# Pairing hydrophobic and polar contacts on a winged helix-turn-helix protein

A binding site that is partly oily and partly polar poses two problems at once. Nonpolar side chains must be covered closely enough to displace water, while polar groups that lose their water need well-placed partners in return. The winged helix-turn-helix domain-containing protein from Anaerotignum sp. presents such a site, and the binder considered here is a helical miniprotein of 67 residues.

Target sequence, which may be one domain of the protein: MDLGADDYLIKPFDFDELLARIRAMTRKHAGNRNNCFTAGNLTMDMKSHVVTRDGKEITLLPKKFSILEYLLRNKGNVVSREQIEDRIWNYEYSGNSNNVDVYMSKLRKKIDDGYDTKLIHTIRGVGWVLREEEQGGKS

Starting binder: SAMMRRLRRILVWMVENFPYQEVVEALYATASVSRIRSAIAGIEDEFDRRELERILEEEIRRRRRQQ

Modelled complex:
């Protein structure tokens, strides 16, 4: 094991503090289900590959499922077209850059159509973000 | 070492259950940046490792700007 000088001279990882942070994160997400990612009333179960919104199952083909997973794993952070291509199509697959926009449009329809609160947002010129948004009409 | 294997297993579990940003923020509260980089480097999944590394470096820069 190569420990490096900085690691050797610094206090060990505070395991109790980490566990306390994990407990806080679990409470914030209102559930203790393993291998699940959520945003608002959207849930993705990584073991069963079941996606629901408001308790209603959403059927996603593999690419859309993978994109939604990536967005959920980056919840709150904008992801670029290039990041999606690299994650979903592998960065060695360069012939289909236009496909990201098509997949994102179809994914947004599957996830957000019929709901007042939209979870997937386009950030023009930058990419896309999945986030829980306080949908306040007027301030 | 057994401690590092346990830490790596917990980190993999965290990545499976929480968004990357929350994982990085929890780690940032519990160890030095050097220790955090070591922990992330032990993640076997290349894409998770790359995403966590990117987000860690962005978090470091963000915190420096806020001072």
């Amino acid at each position: 094991m190569d420990l490096g000088a900085d690691d050797y001279l610094i206090k060990p990882f505070d395991f109790d503090e980490l566990l306390a942070r994990i407990r806080a994160m679990t409470r914030k997400h209102a559930g203790n289900r393993n291998n699940c990612f959520t945003a608002g009333n959207l849930t993705m179960d990584m073991k069963s590959h079941v996606v629901t919104r408001d308790g209603k199952e959403i059927t996603l083909l593999p690419k859309k499922f993978s994109i939604l997973e990536y967005l959920l794993r980056n919840k709150g952070n904008v992801v670029s077209r290039e990041q999606i291509e690299d994650r979903i199509w592998n960065y060695e697959y360069s012939g289909n850059s236009n496909n990201v926009d098509v997949y994102m449009s179809k994914l947004r329809k599957k996830i957000d159509d019929g709901y007042d609160t939209k979870l997937i947002h386009t950030i023009r010129g930058v990419g896309w973000v999945l986030r829980e948004e306080e949908q306040g009409g007027k301030s | 070492s057994a401690m590092m294997r346990r830490l790596r297993r917990i980190l993999v579990w965290m990545v499976e259950n929480f968004p990357y940003q929350e994982v990085v923020e929890a780690l940032y509260a519990t160890a030095s940046v050097s220790r955090i980089r070591s922990a992330i480097a032990g993640i076997e999944d290349e894409f998770d490792r790359r995403e966590l590394e990117r987000i860690l470096e962005e978090e470091i820069r963000r915190r420096r700007r806020q001072q």

All structures here, and all judgments of whether a change strengthens, weakens or maintains binding, come from computation rather than measurement.

At the start, binder helices 1 and 2 cover a hydrophobic patch formed by target F13, F15, L18, I22 and M25. The turn between these helices meets target R73 to K75, and binder helix 4 lies against a more polar surface that includes target Y70, N74, D86 and R87. Each mutant is made from, and compared with, the best design so far, called the parent. Residues belong to the binder unless identified as the target's.

## The edges of helices 2 and 3

In E22G+R35S, the changes remove a glutamate that hydrogen-bonds to target H29 and an arginine that rests against target D7 and F13. The mutant is a much poorer predicted binder, and it cannot be placed reliably on the target. Lost contacts and the tendency of glycine to loosen a helix are both plausible causes, but the two changes cannot be judged separately.

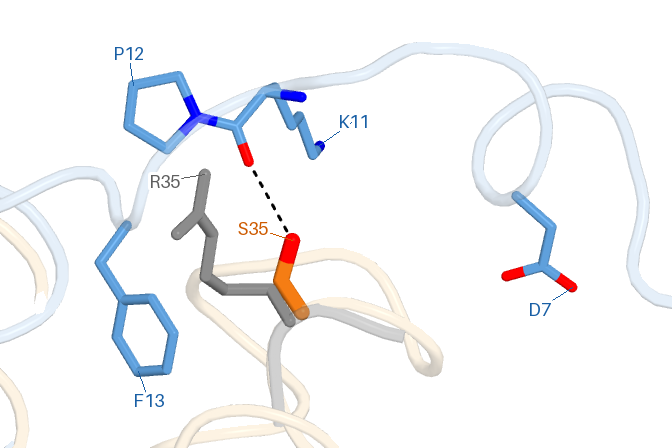
R35S is shown near target D7, K11, P12 and F13, with the old side chain in gray, the new one in orange and target residues in blue. The close-ups each come from a single predicted structure, whose polar contacts are dashed; a bond that most other predictions lack is treated as absent in the text.

## Helix 4 and the turn after helix 1

E51D shortens an acidic side chain on helix 4 that lies against target Y70 and hydrogen-bonds to target Y70 and N74. This change is expected to help, and the mutant becomes the parent. Aspartate keeps the same partners, while L27, on helix 2, gains contact with target L18. With one methylene fewer, aspartate may make its hydrogen bonds at a smaller cost in flexibility, or let the binder settle more favorably.

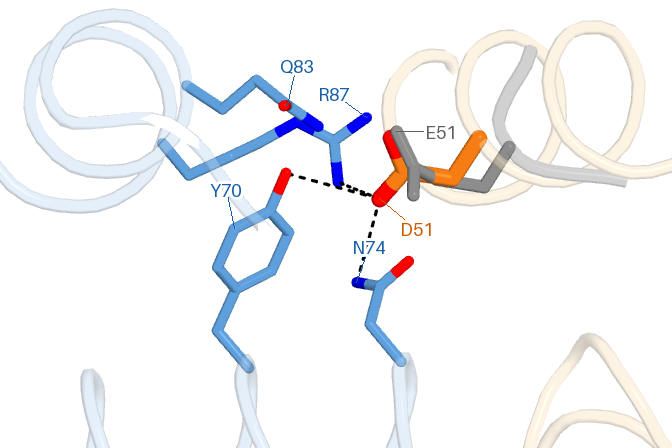
E51D is shown with target Y70, N74, Q83 and R87.

P19Y+R35T replaces the proline of the turn, which touches target K75, and the helix 3 arginine, which now only grazes target P12. Together they are expected to hurt badly. No dependable bound arrangement emerges to explain why, although a bulky tyrosine may fit the turn poorly.

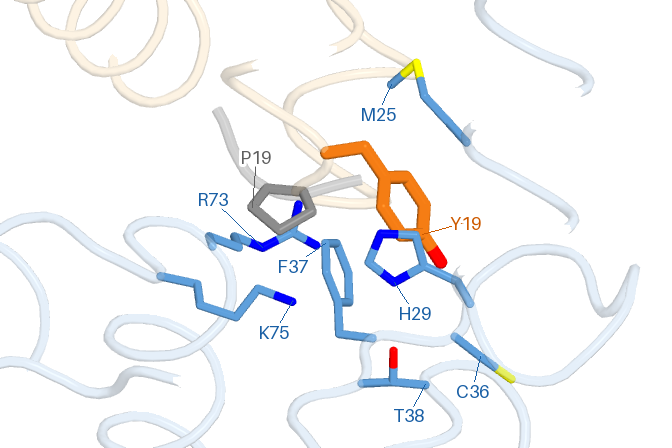
P19Y is overlaid on the parent's pose near target H29, F37, R73 and K75.

L7M+A31L+R50L+D51E reaches both parts of the site. In the parent, L7 and A31 touch target F13, R50 forms a salt bridge with target D86, and D51 bonds to target Y70 and N74. The result is a far poorer predicted binder. M7 and L31 still meet target F13, and M7 also reaches target L18, but L50 has no lasting partner. E51 lacks the hydrogen bond to target Y70, and T30 loses its backbone bond to target D14. Added hydrocarbon apparently fails to repay the lost polar interactions.

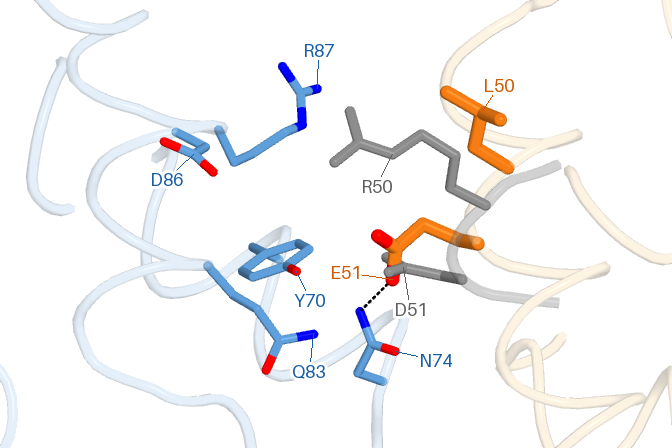
D51E and R50L are shown with target Y70, N74, D86 and R87.

## Helix 1 and the adjoining loop

I10V trims one carbon from a helix 1 side chain that contacts target F15 and L18. Predicted binding is essentially unchanged, and the parent is retained. Valine keeps only target L18 of that pair; elsewhere, L27 leaves target L18 and R54 gains a hydrogen bond to target N74. The position seems to tolerate a slightly smaller hydrophobic group.

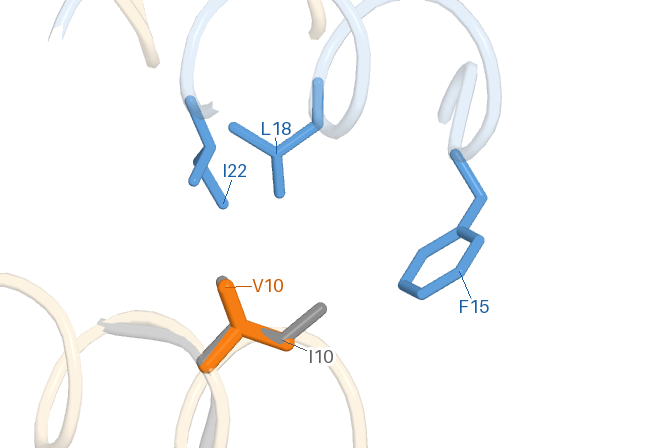
I10V is shown beside target F15, L18 and I22.

P19N+E46L exchanges the proline next to target K75 and a helix 4 glutamate that has no consistent target contact. This mutant is a better predicted binder, so both changes join E51D in the parent. N19 touches target R73 as well as K75, and L7 gains target F15, while L46 makes no persistent contact in this model. Asparagine may suit the geometry of the turn, and leucine may support its helix, but neither is tested alone.

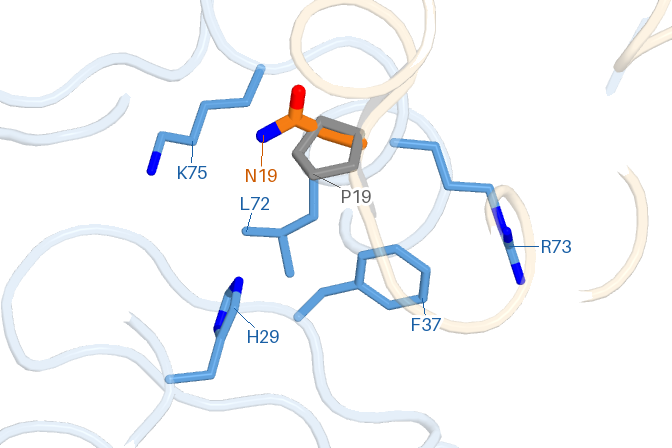
P19N is shown among target H29, F37, L72, R73 and K75.

## The phenylalanines and their neighbors

F47W+R54H alters two helix 4 residues: F47, lying against target D86 and R87, and R54, against target Q83. The pair is expected to hurt severely. Tryptophan retains the neighbors of phenylalanine, histidine scarcely reaches target Q83, and R35 gains target F13. D51, however, loses its hydrogen bond to target N74. One reading is that the new side chains shift helix 4 enough to disturb the polar contact between them.

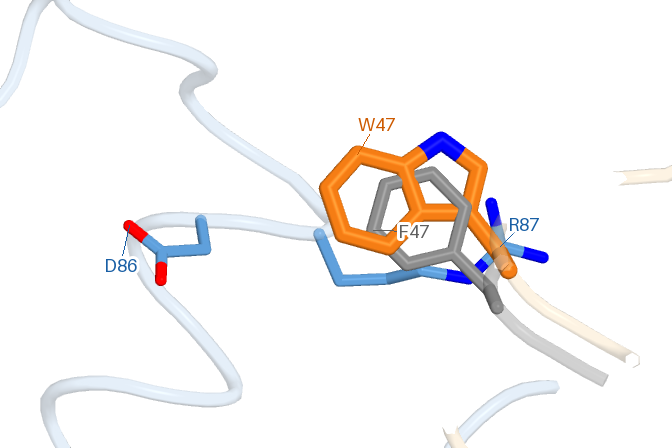
F47W is shown against target D86 and R87.

In V15I+F18L+R35K+R50G, the outgoing V15 bonds through its backbone to target R73, and F18 spans target M25, T26 and H29. R35 touches target I10, and R50 pairs with target D86. The combination makes a much poorer predicted binder. The backbone bond survives, but L18 reaches only target M25 and G50 offers no salt bridge. K35 meets target F13, which T30 no longer touches. Reduced coverage at position 18 and the missing charge pair are likely contributors.

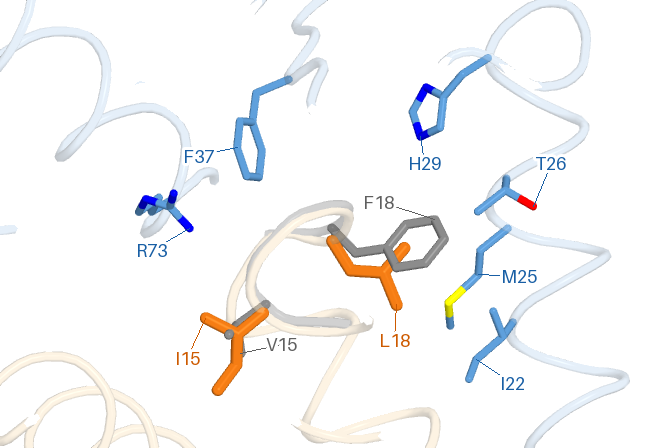
F18L and V15I are shown with target M25, T26, H29 and R73.

E16Y+E22D changes two glutamates on either side of the turn. E16 makes a backbone hydrogen bond to target N35, whereas E22 now only brushes target M25 and H29. These changes are expected to hurt. Y16 leans on target N35 without that bond, D22 retains just a faint contact with target M25, and N17 gains a backbone bond to target H29. The exchange of backbone bonds suggests that the end of helix 1 sits less favorably.

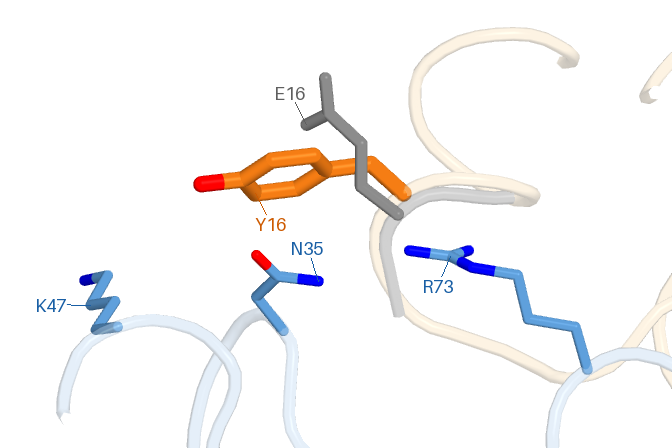
E16Y is shown near target N35, K47 and R73.

## Around the hydrophobic patch

N19I+L27V puts β-branched residues in place of the asparagine beside target R73 and K75 and the helix 2 leucine on target F13. A far poorer predicted binder results, with no trustworthy placement on the target. Branching close to the backbone can restrict a turn and weaken a helix, so either change could be responsible.

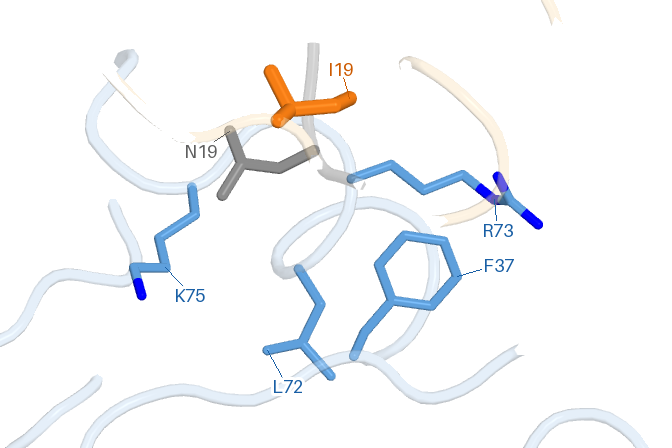
N19I is overlaid on the parent's pose beside target F37, L72, R73 and K75.

Q21L+L27F+R35K+F47M replaces a glutamine hydrogen-bonded to target N77, along with L27 on target F13, R35 on target I10, and F47 on target D86 and R87. The set is expected to hurt greatly. L21 only skims target N77 and K35 only skims target P12 and F13, while F27 moves to target L18 and M47 keeps target R87 alone. D51 trades its bond to target N74 for a salt bridge with target R87, R54 bonds to target N74, and M14 loses target L18. Such scattered rearrangement suggests a poorer overall fit, with no single change clearly to blame.

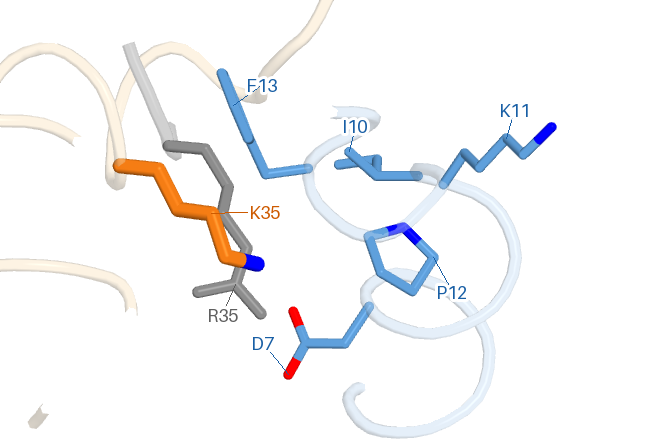
R35K is shown with target D7, I10, P12 and F13.

I10V is now made in the parent carrying N19 and L46, where isoleucine again contacts target F15 and L18. The change is expected to be roughly neutral and is not kept. Valine makes only light contact with target F15, L18 and I22, and R54 parts from target Q83. As before, the extra carbon of isoleucine appears to contribute little.

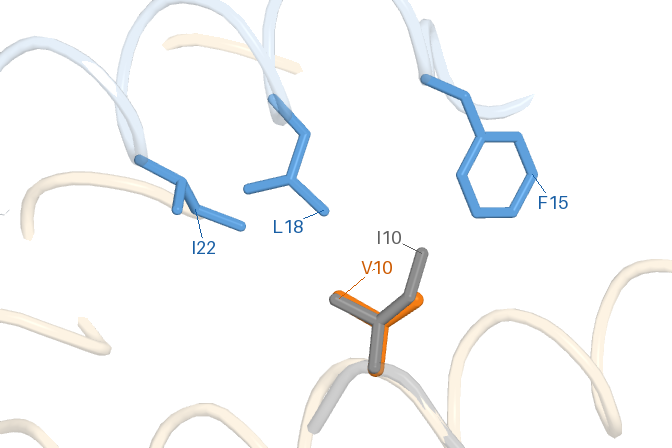
I10V is shown with target F15, L18 and I22.

L27M+D51F substitutes the leucine on target F13 and the aspartate that bonds to target Y70 and N74. This is a much poorer predicted binder, and its bound position is uncertain. A phenyl ring cannot replace the hydrogen bonds of a carboxylate, which offers a likely explanation, although methionine may contribute too.

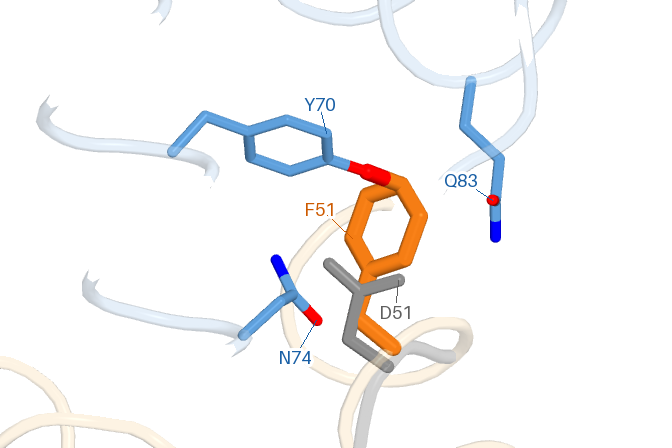
D51F is shown near target Y70, N74 and Q83.

Q21L+L27I is confined to helix 2, where Q21 bonds to target N77 and L27 rests on target F13. The changes are expected to hurt substantially, and modelling finds no convincing complex. Leucine lacks the amide of glutamine, and isoleucine differs from leucine in shape despite their equal size. Every mutant altered at position 27 has fared badly, but each also carries other changes.

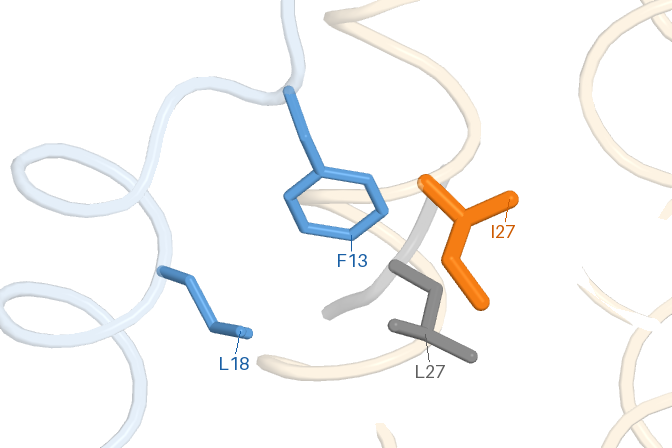
L27I is overlaid on the parent's pose next to target F13 and L18.

F18T+E22K+A26R+R50E changes three residues around target M25. F18 covers it along with target T26 and H29, E22 lightly touches it and target H29, and A26 sits against it. The fourth, R50, is the salt-bridge partner of target D86. The mutant is a far poorer predicted binder and has no reliable docking geometry. Plausibly, it suffers from losing an aromatic ring, bringing positive charges to a nonpolar surface and setting a carboxylate opposite target D86.

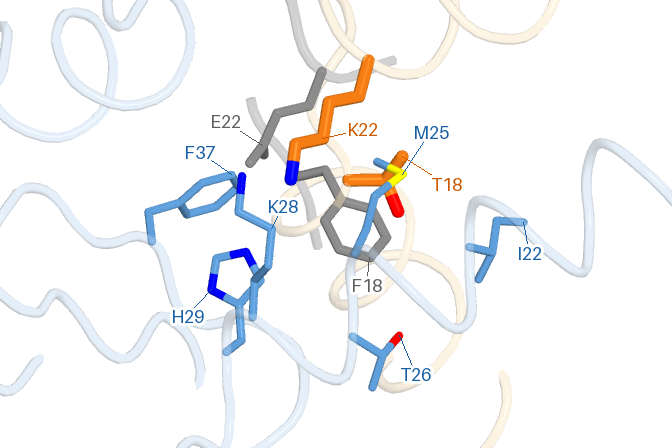
F18T and E22K are overlaid on the parent's pose near target M25, T26, K28 and H29.

A26V+R35T+E58Q+I60V replaces the alanine on target M25, the arginine on target I10, and two helix 4 residues without regular target contacts. Taken together, the changes are expected to help, and all four pass into the parent. V26 stays on target M25, Q58 grazes target N77, and T35 and V60 have no stable partners. F18 gains target I22 and E22 settles onto target M25, although T30 loses target F13 and R54 loses target Q83. Closer packing around target M25 may explain the gain, but valine cannot be given sole credit. Since R35T is tolerated here, P19Y becomes the likelier cause of the earlier P19Y+R35T result.

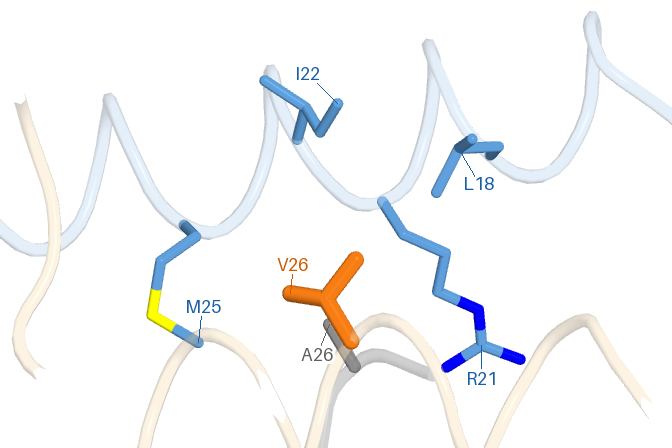
A26V is shown with target L18, R21, I22 and M25.

## The start of helix 2

Y20R replaces a tyrosine that lies along target R73 and N74 and shares a backbone-to-backbone hydrogen bond with target R73. This single change gives a much poorer predicted binder. Arginine preserves those contacts but brings its positive charge close to target R73 and R87. E16 also loses its backbone bond to target N35, while V26 gains target R21. Charge repulsion is the likely cause: a side chain can keep its neighbors and still be chemically ill suited to them.

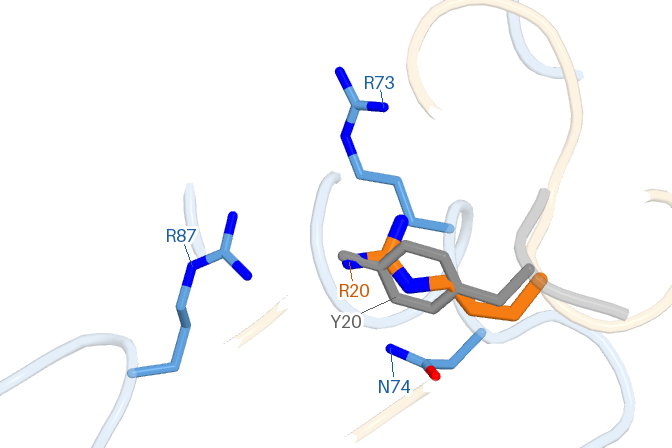
Y20R is shown beside target R73, N74 and R87.

## The interface as a whole

The best design carries P19N+A26V+R35T+E46L+E51D+E58Q+I60V. It is a far better predicted binder than the starting design, and its interface is modelled with confidence.

Its sequence: SAMMRRLRRILVWMVENFNYQEVVEVLYATASVSTIRSAIAGIEDLFDRRDLERILEQEVRRRRRQQ

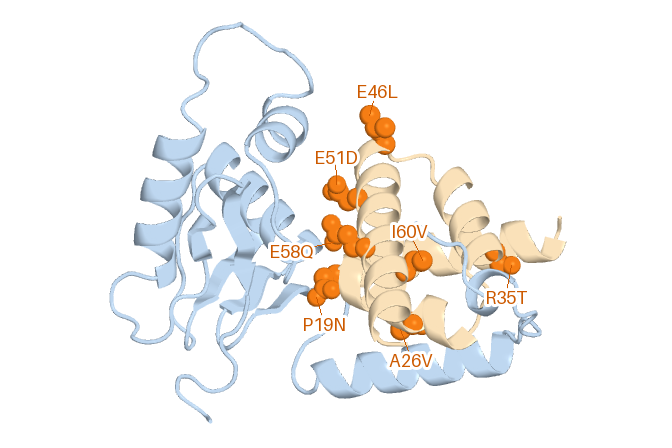
The final complex is shown with the target in pale blue, the binder in pale orange and the side chains that differ from the start as orange spheres.

On the hydrophobic patch, the predictions favor broad nonpolar coverage. M3, L7, I10 and A31 collectively cover target F13, F15 and L18, while W13, M14, F18 and V26 cover target I22 and M25. Position 10 accepts isoleucine or valine, and position 35 does not need its arginine. F18 and L27 seem best retained, although that evidence comes from combined changes and L27 is not among the final target contacts.

Around the turn, the favored design makes backbone hydrogen bonds to target N35 and R73. It has a compact, polar N19, a neutral aromatic Y20, and hydrogen bonds from Q21 to target N77 and from E22 to target H29. On helix 4, the predictions favor a short carboxylate at position 51 for target Y70 and N74, arginine at 50 for target D86, and phenylalanine at 47 against target D86 and R87. L46 and F47 also touch target Y91 in the final model.

The clearest predicted liability is a positive charge at position 20. Combined changes also argue against bulky or branched hydrophobic residues at 19, glycine in the contacting helices, and nonpolar replacements for the polar partners at 21, 50 and 51.